# Mutations in a minibinder against legumaturain

The target is legumaturain from Operophtera brumata.

Target sequence: MATVHLYYESMCPSCRHFDSKVFKQTVLELGPYLDIHLVPYGNAKTIDNGFGGYEFVSQHGPEETYGNKLHACAIDVLQNITAAVVYNACLMDLSQAGRGSDDAAADMCGRSMNVNSDSIKQCAKSARGSQLLKYYDDESKKASFKTVPTVLINGAPARHDHFKEDVCTALGMPFY

Starting binder sequence: VERRERSEDPDDDEIDDALVAAYRVVEERGLDPEQNLGDAIEEIYGDADFVFDQADRHGLDHEEIAERAERLAR

Computed backbone of the complex, before any changes:
Amino acid sequence: MATVHLYYESMCPSCRHFDSKVFKQTVLELGPYLDIHLVPYGNAKTIDNGFGGYEFVSQHGPEETYGNKLHACAIDVLQNITAAVVYNACLMDLSQAGRGSDDAAADMCGRSMNVNSDSIKQCAKSARGSQLLKYYDDESKKASFKTVPTVLINGAPARHDHFKEDVCTALGMPFY
Amino acid sequence: VERRERSEDPDDDEIDDALVAAYRVVEERGLDPEQNLGDAIEEIYGDADFVFDQADRHGLDHEEIAERAERLAR
């Protein structure tokens, strides 16, 4: 088993390409051998609002904050990391309306996967969504990445363009 | 920024032109190319996948794409 961490943000074009085109496919093929940790936060900042809550400043504005919350809430609500990877990859597909960071994208991907998007959206709009992004702020700070996407296999950086090959190497498996 | 059209199946020269155009936008805005080149490509062309697909085919990672754009623009 290999441990995989993916650090990303919902509206970065390279993150959208990697998550939807490369990462998803490898997880569909090799997921049973992987301990997968998605970290939807990227280079955002968390601000203590002085009232017991948090606000966030994301590189692509408030729409990216909501997109990161949708990703975080999919992980939380679905309780199945492979399902969350697939749902979040659907959100990351550049062909989705609103660049995958709005209610229309959440609903479209929910219909595609027969998943209750209402629960995901409600989580993203609630205090739970903010709590999850604070958690991912903490997880991101542990990792010391400077750019996104950053993918680690067993704590070591992996290539985006040869990700499946690097996973197979880490598992001691032939690359196909 | 001015929008551009691209060929449906662009060659390496067209992709290099896209990298240069995007790099100059990023540079003019004082932003880090490694983190912002994709956004600039998307802004100019409406889509960034054609660049990242080509980089994958040539075994170039995202840092290497940004470095290439910088070299070509200078």
């Amino acid at each position: 088993m290999a441990t995989v961490h993916l650090y990303y943000e919902s509206m970065c074009p390279s993150c959208r390409h990697f998550d939807s085109k490369v990462f998803k496919q490898t997880v569909l093929e090799l997921g049973p051998y992987l301990d997968i940790h998605l970290v939807p936060y990227g280079n955002a900042k968390t601000i203590d609002n002085g009232f017991g809550g948090y606000e966030f400043v994301s590189q692509h504005g408030p729409e990216e904050t909501y997109g990161n919350k949708l990703h975080a809430c999919a992980i939380d609500v679905l309780q199945n990391i492979t399902a969350a990877v697939v749902y979040n990859a659907c959100l990351m597909d550049l062909s989705q309306a609103g660049r995958g960071s709005d209610d229309a994208a959440a609903d479209m991907c929910g219909r595609s996967m027969n998943v209750n998007s209402d629960s995901i959206k409600q989580c993203a709009k609630s205090a739970r969504g903010s709590q999850l992004l604070k958690y991912y702020d903490d997880e991101s700070k542990k990792a010391s990445f400077k750019t996104v996407p950053t993918v680690l296999i067993n704590g070591a950086p992996a290539r985006h363009d040869h990700f499946k090959e690097d996973v197979c190497t880490a598992l001691g498996m032939p690359f196909y | 920024v001015e929008r551009r059209e691209r060929s449906e199946d662009p060659d390496d020269d067209e992709i290099d032109d896209a990298l240069v155009a995007a790099y100059r936008v990023v540079e003019e805005r004082g932003l880090d190319p490694e983190q912002n080149l994709g956004d600039a490509i998307e802004e100019i062309y409406g889509d960034a996948d054609f660049v990242f697909d080509q980089a994958d085919r040539h075994g170039l990672d995202h840092e290497e794409i940004a470095e290439r754009a910088e070299r070509l623009a200078r």

Nothing here is measured in a laboratory: every structure and every outcome is computed.

## Trial 1: Gln35Asp

The Gln35Asp variant is predicted to bind less strongly than the starting design. Gln35, in the binder's second helix, hydrogen-bonds to the backbone of target Val148, whereas the variant has no reliable bound arrangement. Aspartate is shorter and lacks a hydrogen-bond donor on its side chain, so it probably cannot make that bond.

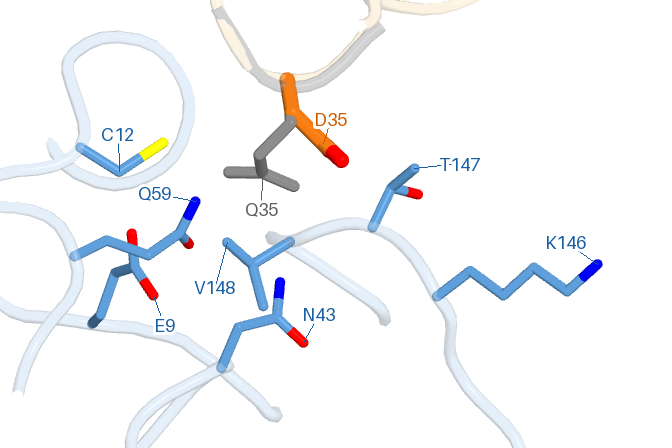
Gln35Asp near target Lys146, Thr147 and Val148, with the old side chain gray, the new one orange and target residues blue. The close-ups each come from a single predicted structure, whose polar contacts are dashed; a bond that most other predictions lack is treated as absent in the text.

## Trial 2: Glu34Leu+Asp53Glu

Next to the starting design, the Glu34Leu+Asp53Glu variant is expected to bind about equally well. Leucine rests against target Thr147 as glutamate did. In the binder's third helix, Glu53 trades aspartate's hydrogen bond to target His17 for packing, while binder Glu42 gains a salt bridge to target Arg16. These shifts may be minor or may cancel, and neither mutation is kept.

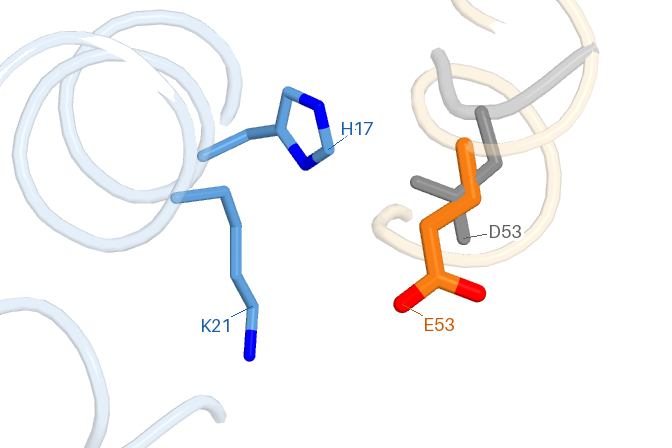
Asp53Glu with target His17 and Lys21.

## Trial 3: Glu42Trp

As a result of Glu42Trp, predicted affinity rises. This second-helix position moves from touching target Pro13 to lying against target Arg99, which also gains a salt bridge with binder Asp39. The new contacts, or simply the removal of a negative charge, may outweigh binder Asp49's approach to the like-charged target Asp93. This becomes the best design so far.

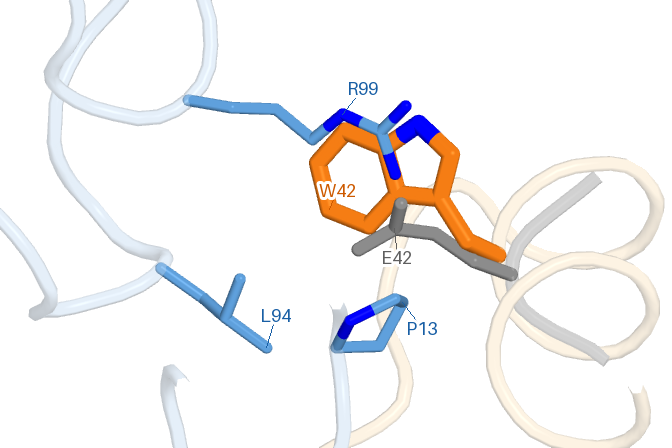
Glu42Trp with target Pro13, Leu94 and Arg99.

## Trial 4: Phe52Arg

Phe52Arg renders the binder far less potent in the prediction. In the starting design, the third-helix ring of Phe52 lies against target Pro13, Ser14 and His17. With arginine, no credible complex emerges, probably because a flexible, charged chain replaces that broad nonpolar face poorly.

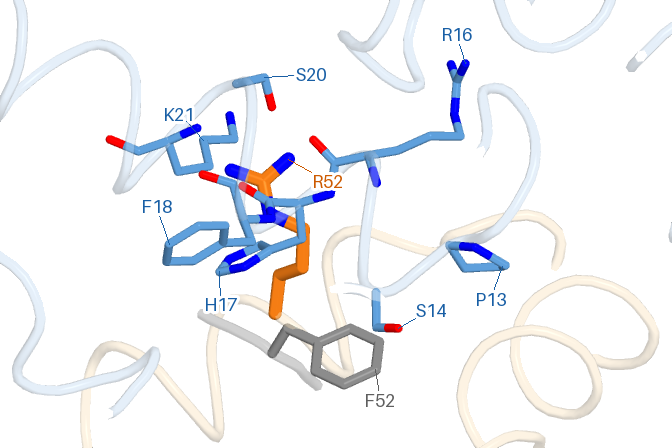
Phe52Arg laid onto the earlier pose, near target Pro13, Ser14 and His17.

## Trial 5: Asp49Glu+Leu60His

Here Asp49Glu+Leu60His is examined, and modelled binding is greatly diminished. Binder Asp49, in the third helix, sits against target His17 and Leu94, while the binder's loop residue Leu60 only grazes target Asp161. The variant cannot be placed with confidence. A longer acid may crowd the site, or histidine may disturb the loop, but the effects cannot be separated.

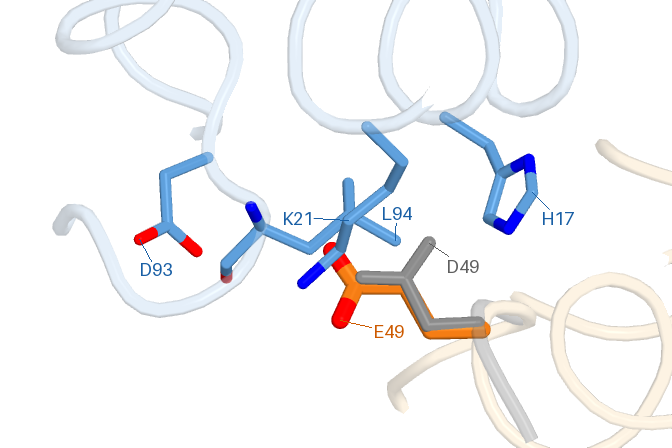
Asp49Glu laid onto the earlier pose, near target His17, Asp93 and Leu94.

## Trial 6: Asp39Met

Asp39Met is predicted to lower affinity sharply. From the binder's second helix, Asp39 touches target Pro13 and His60, hydrogen-bonds to that histidine and pairs with target Arg99. Methionine offers neither the charge nor a good hydrogen-bond acceptor, which may explain why its placement is uncertain.

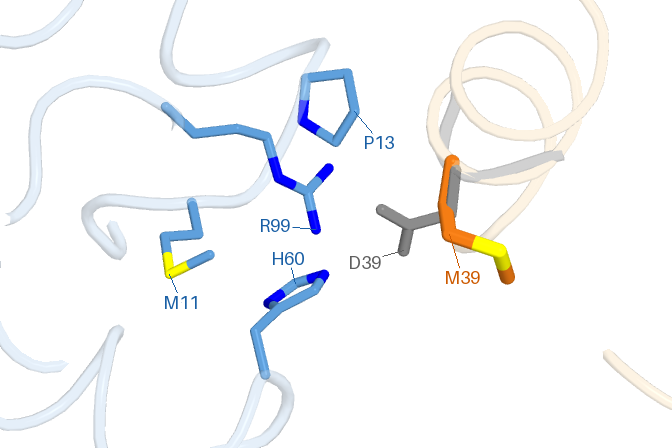
Asp39Met laid onto the earlier pose, near target Pro13, His60 and Arg99.

## Trial 7: Trp42Gln+Gln54Tyr

The Trp42Gln+Gln54Tyr variant is predicted to bind far more strongly than the best design so far, and takes its place. Binder Gln42 returns to target Pro13, while third-helix position 54 makes no consistent target contact before or after. Binder Leu60 gains a backbone hydrogen bond to target Asp161, and binder Asp61 stops packing against that residue.

Binder Asp39 loses its salt bridge to target Arg99, which thus appears dispensable, and binder Asp49 leaves target Asp93. Less repulsion between acids may help, but neither mutation can be credited alone.

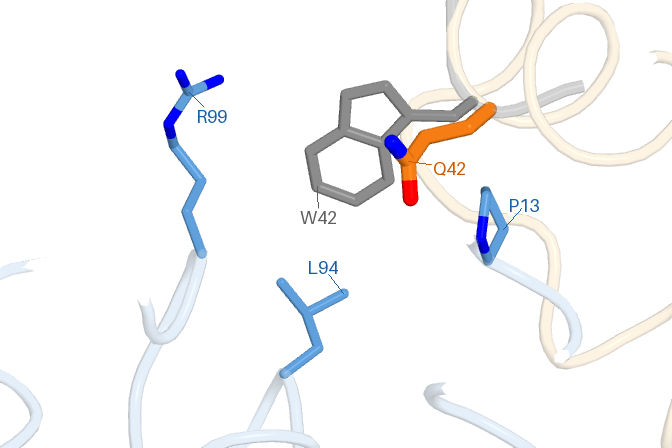
Trp42Gln with target Pro13, Leu94 and Arg99.

## Trial 8: Asp39Ile

Next to the best design so far, the Asp39Ile variant is expected to bind much worse, and it finds no dependable position on the target. Binder Asp39 now has no salt bridge to lose, but still touches target Pro13 and hydrogen-bonds to target His60. Together with the methionine result, this suggests that nonpolar bulk cannot replace that polar contact.

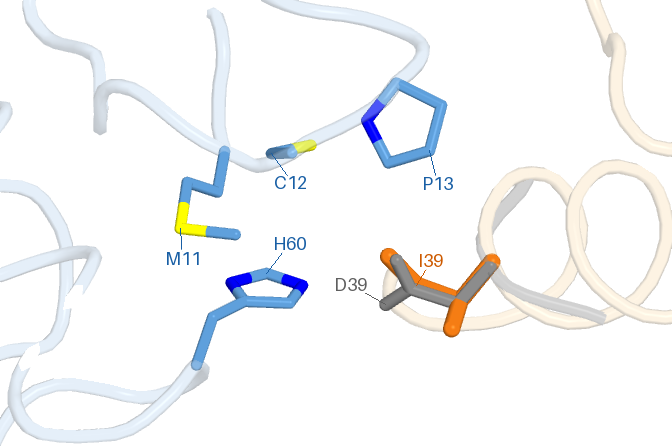
Asp39Ile laid onto the earlier pose, near target Pro13 and His60.

## Trial 9: Asp53Asn

With Asp53Asn, much predicted affinity is lost. Binder Asp53 hydrogen-bonds to target His17, but asparagine merely brushes it, and binder Asp49 and Asp56 bond to the histidine instead. Target Pro13 loses binder Gln42 and gains binder Phe52. Since asparagine is nearly aspartate's size, the missing charge is a likely cause.

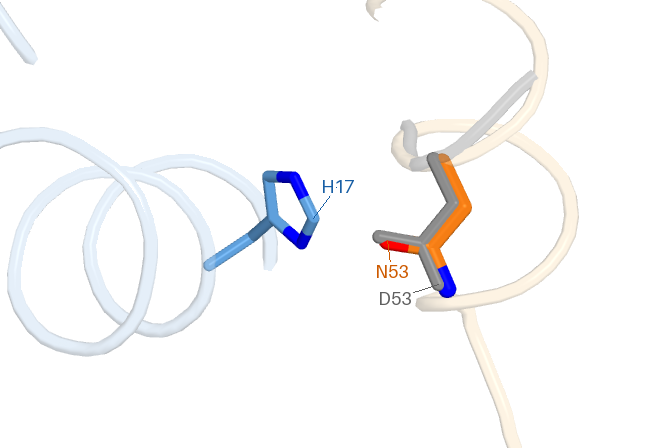
Asp53Asn with target His17.

## Trial 10: Asp53Leu

Asp53Leu renders the binder much less potent in the model, leaving no convincing complex. Leucine branches like aspartate but carries no charge and cannot hydrogen-bond to target His17, so shape alone seems insufficient.

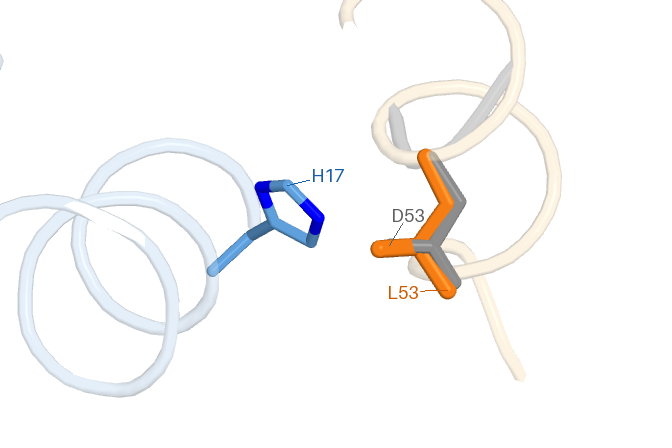
Asp53Leu laid onto the earlier pose, beside target His17.

## Trial 11: Asp61Glu+His62Gln

Here Asp61Glu+His62Gln is examined, and computed binding is diminished. In the binder's loop, Glu61 keeps aspartate's hydrogen bonds to target His160 and adds contacts with target Arg159 and Asp161. Binder His62, in the fourth helix, lies against target Pro149 and His160 and bonds to the latter, whereas glutamine bonds to target Ser14 and the Val148 backbone.

Binder Asp53 also cedes its bond with target His17 to binder Asp49 and Asp56. The new bonds apparently do not repay what is lost, though either mutation could be responsible.

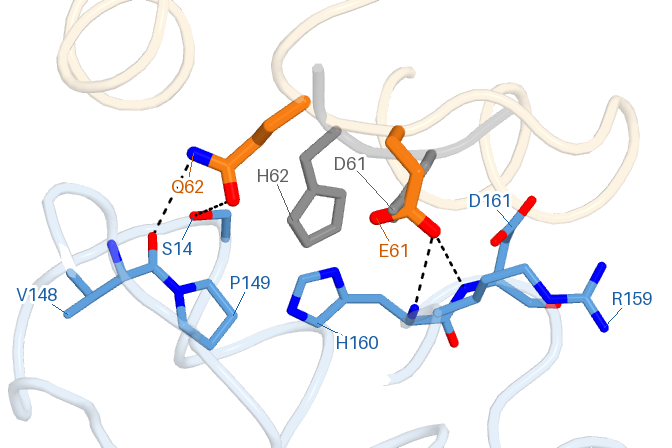
Asp61Glu+His62Gln with target Ser14, Val148, Pro149, Arg159, His160 and Asp161.

## Trial 12: Asp53Gln

Asp53Gln is predicted to cut affinity steeply. Like asparagine, glutamine hardly reaches target His17, which again bonds to binder Asp49 and Asp56. Only glutamate has been tolerated here, albeit in an earlier design and alongside another mutation, so negative charge may matter more than exact length.

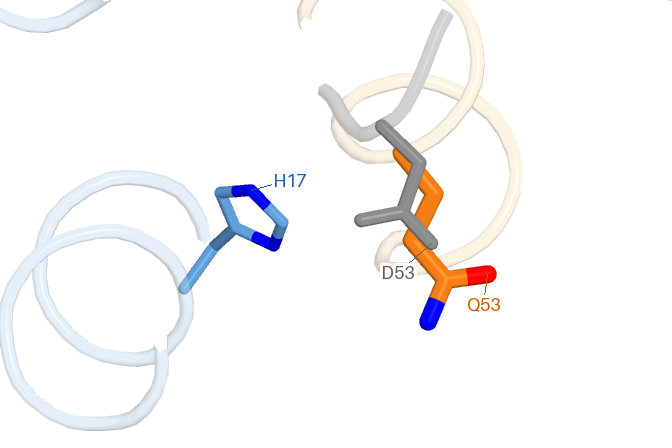
Asp53Gln with target His17.

## Trial 13: Asp61Arg

The Asp61Arg variant is expected to bind far less strongly. Binder Asp61 sits near the like-charged target Asp161, yet arginine makes only glancing contact there and gives up the hydrogen bonds to target His160. Binder Gln35, Leu60 and His62 lose hydrogen bonds too, although binder Asp49 gains a salt bridge to target Lys21. The surrounding network seems worth more than relief of one repulsion.

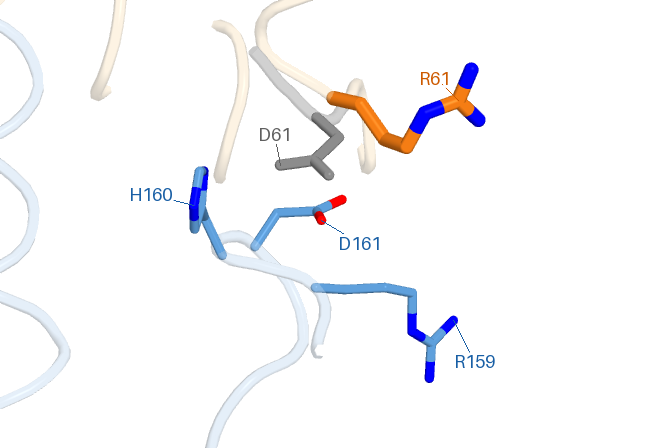
Asp61Arg with target Arg159, His160 and Asp161.

## Trial 14: Gln35Val

Next to the best design so far, the Gln35Val variant is predicted to bind far worse, with no trustworthy placement. Binder Gln35 lies along target Thr147 and bonds to the backbone of target Val148. Valine, like aspartate, is shorter and has no side-chain donor, suggesting that this site needs glutamine's reach and amide.

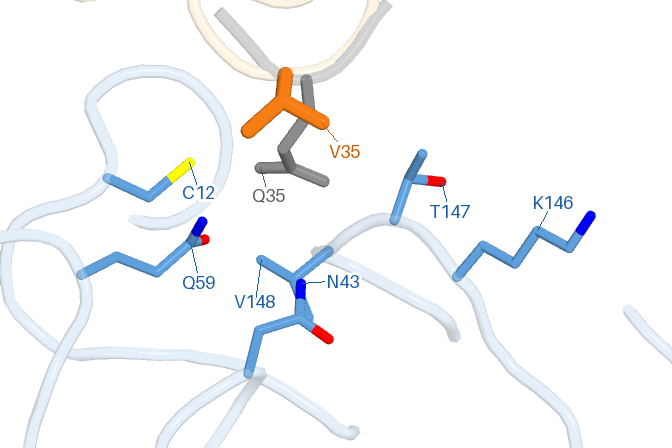
Gln35Val laid onto the earlier pose, near target Thr147 and Val148.

## Trial 15: Glu34Lys+Asp49Arg

Following Glu34Lys+Asp49Arg, modelled affinity falls heavily. Binder Glu34 and Asp49 rest against target Thr147 and His17 respectively, and reversing both charges leaves the complex unresolved. Repulsion from target lysines such as Lys146 or Lys21 is conceivable, but the contacts do not establish a cause.

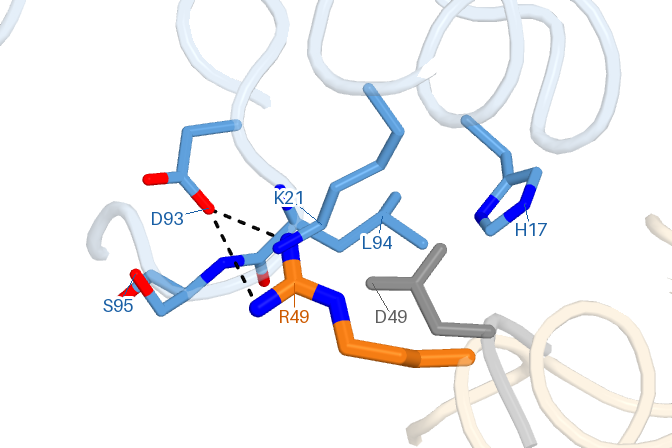
Asp49Arg laid onto the earlier pose, near target His17, Lys21 and Asp93.

## Trial 16: Asp49Glu+Phe52Ile

Asp49Glu+Phe52Ile renders the binder far less potent in the prediction, with no well-defined complex. Binder Asp49 and Phe52 both touch target His17, and the ring also covers target Ser14. Isoleucine is nonpolar but lacks that flat face. However, Asp49Glu also features in trial 5, so it could equally be the cause.

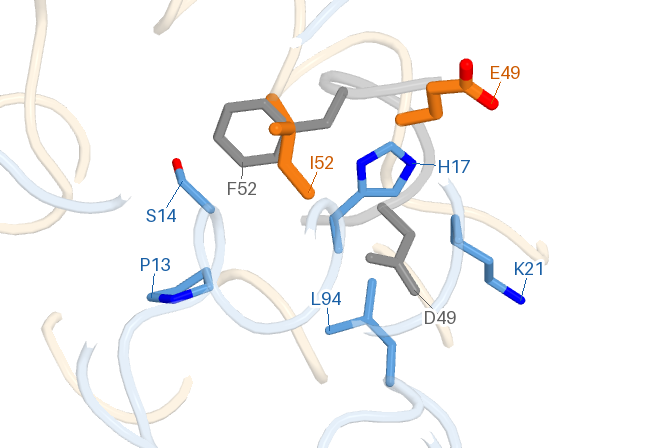
Asp49Glu+Phe52Ile laid onto the earlier pose, near target Pro13, Ser14 and His17.

## The final design

The best design overall comes from trial 7 and differs from the start by Glu42Gln+Gln54Tyr. Its interface is modelled with confidence, and its predicted binding is far stronger than the starting design's.

Final binder sequence: VERRERSEDPDDDEIDDALVAAYRVVEERGLDPEQNLGDAIQEIYGDADFVFDYADRHGLDHEEIAERAERLAR

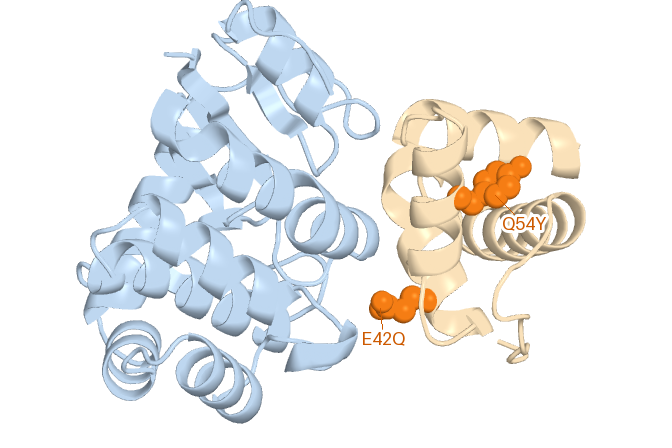
The final complex, with the target pale blue, the binder pale orange and the side chains that differ from the start as orange spheres.

## What this target wants from a binder

The predictions favor acidic side chains facing three target histidines: binder Asp39 at His60, Asp53 at His17 and Asp61 at His160. They also favor a long amide at binder position 35 to reach the target's Val148 backbone, and an aromatic ring at 52 over target Ser14 and His17.

Binder Asp49 against target His17, and binder His62 against target Pro149 and His160, appear worth keeping, though both are changed only in pairs. Binder Gln42 beside target Pro13 is favored together with Tyr54, whose own contribution is unknown.

The predictions argue against shortening binder position 35, making 39 nonpolar, neutralizing 53, or placing arginine at 52 or 61. Extra contacts are no guarantee of better predicted binding when they displace the existing ones around the target's histidines.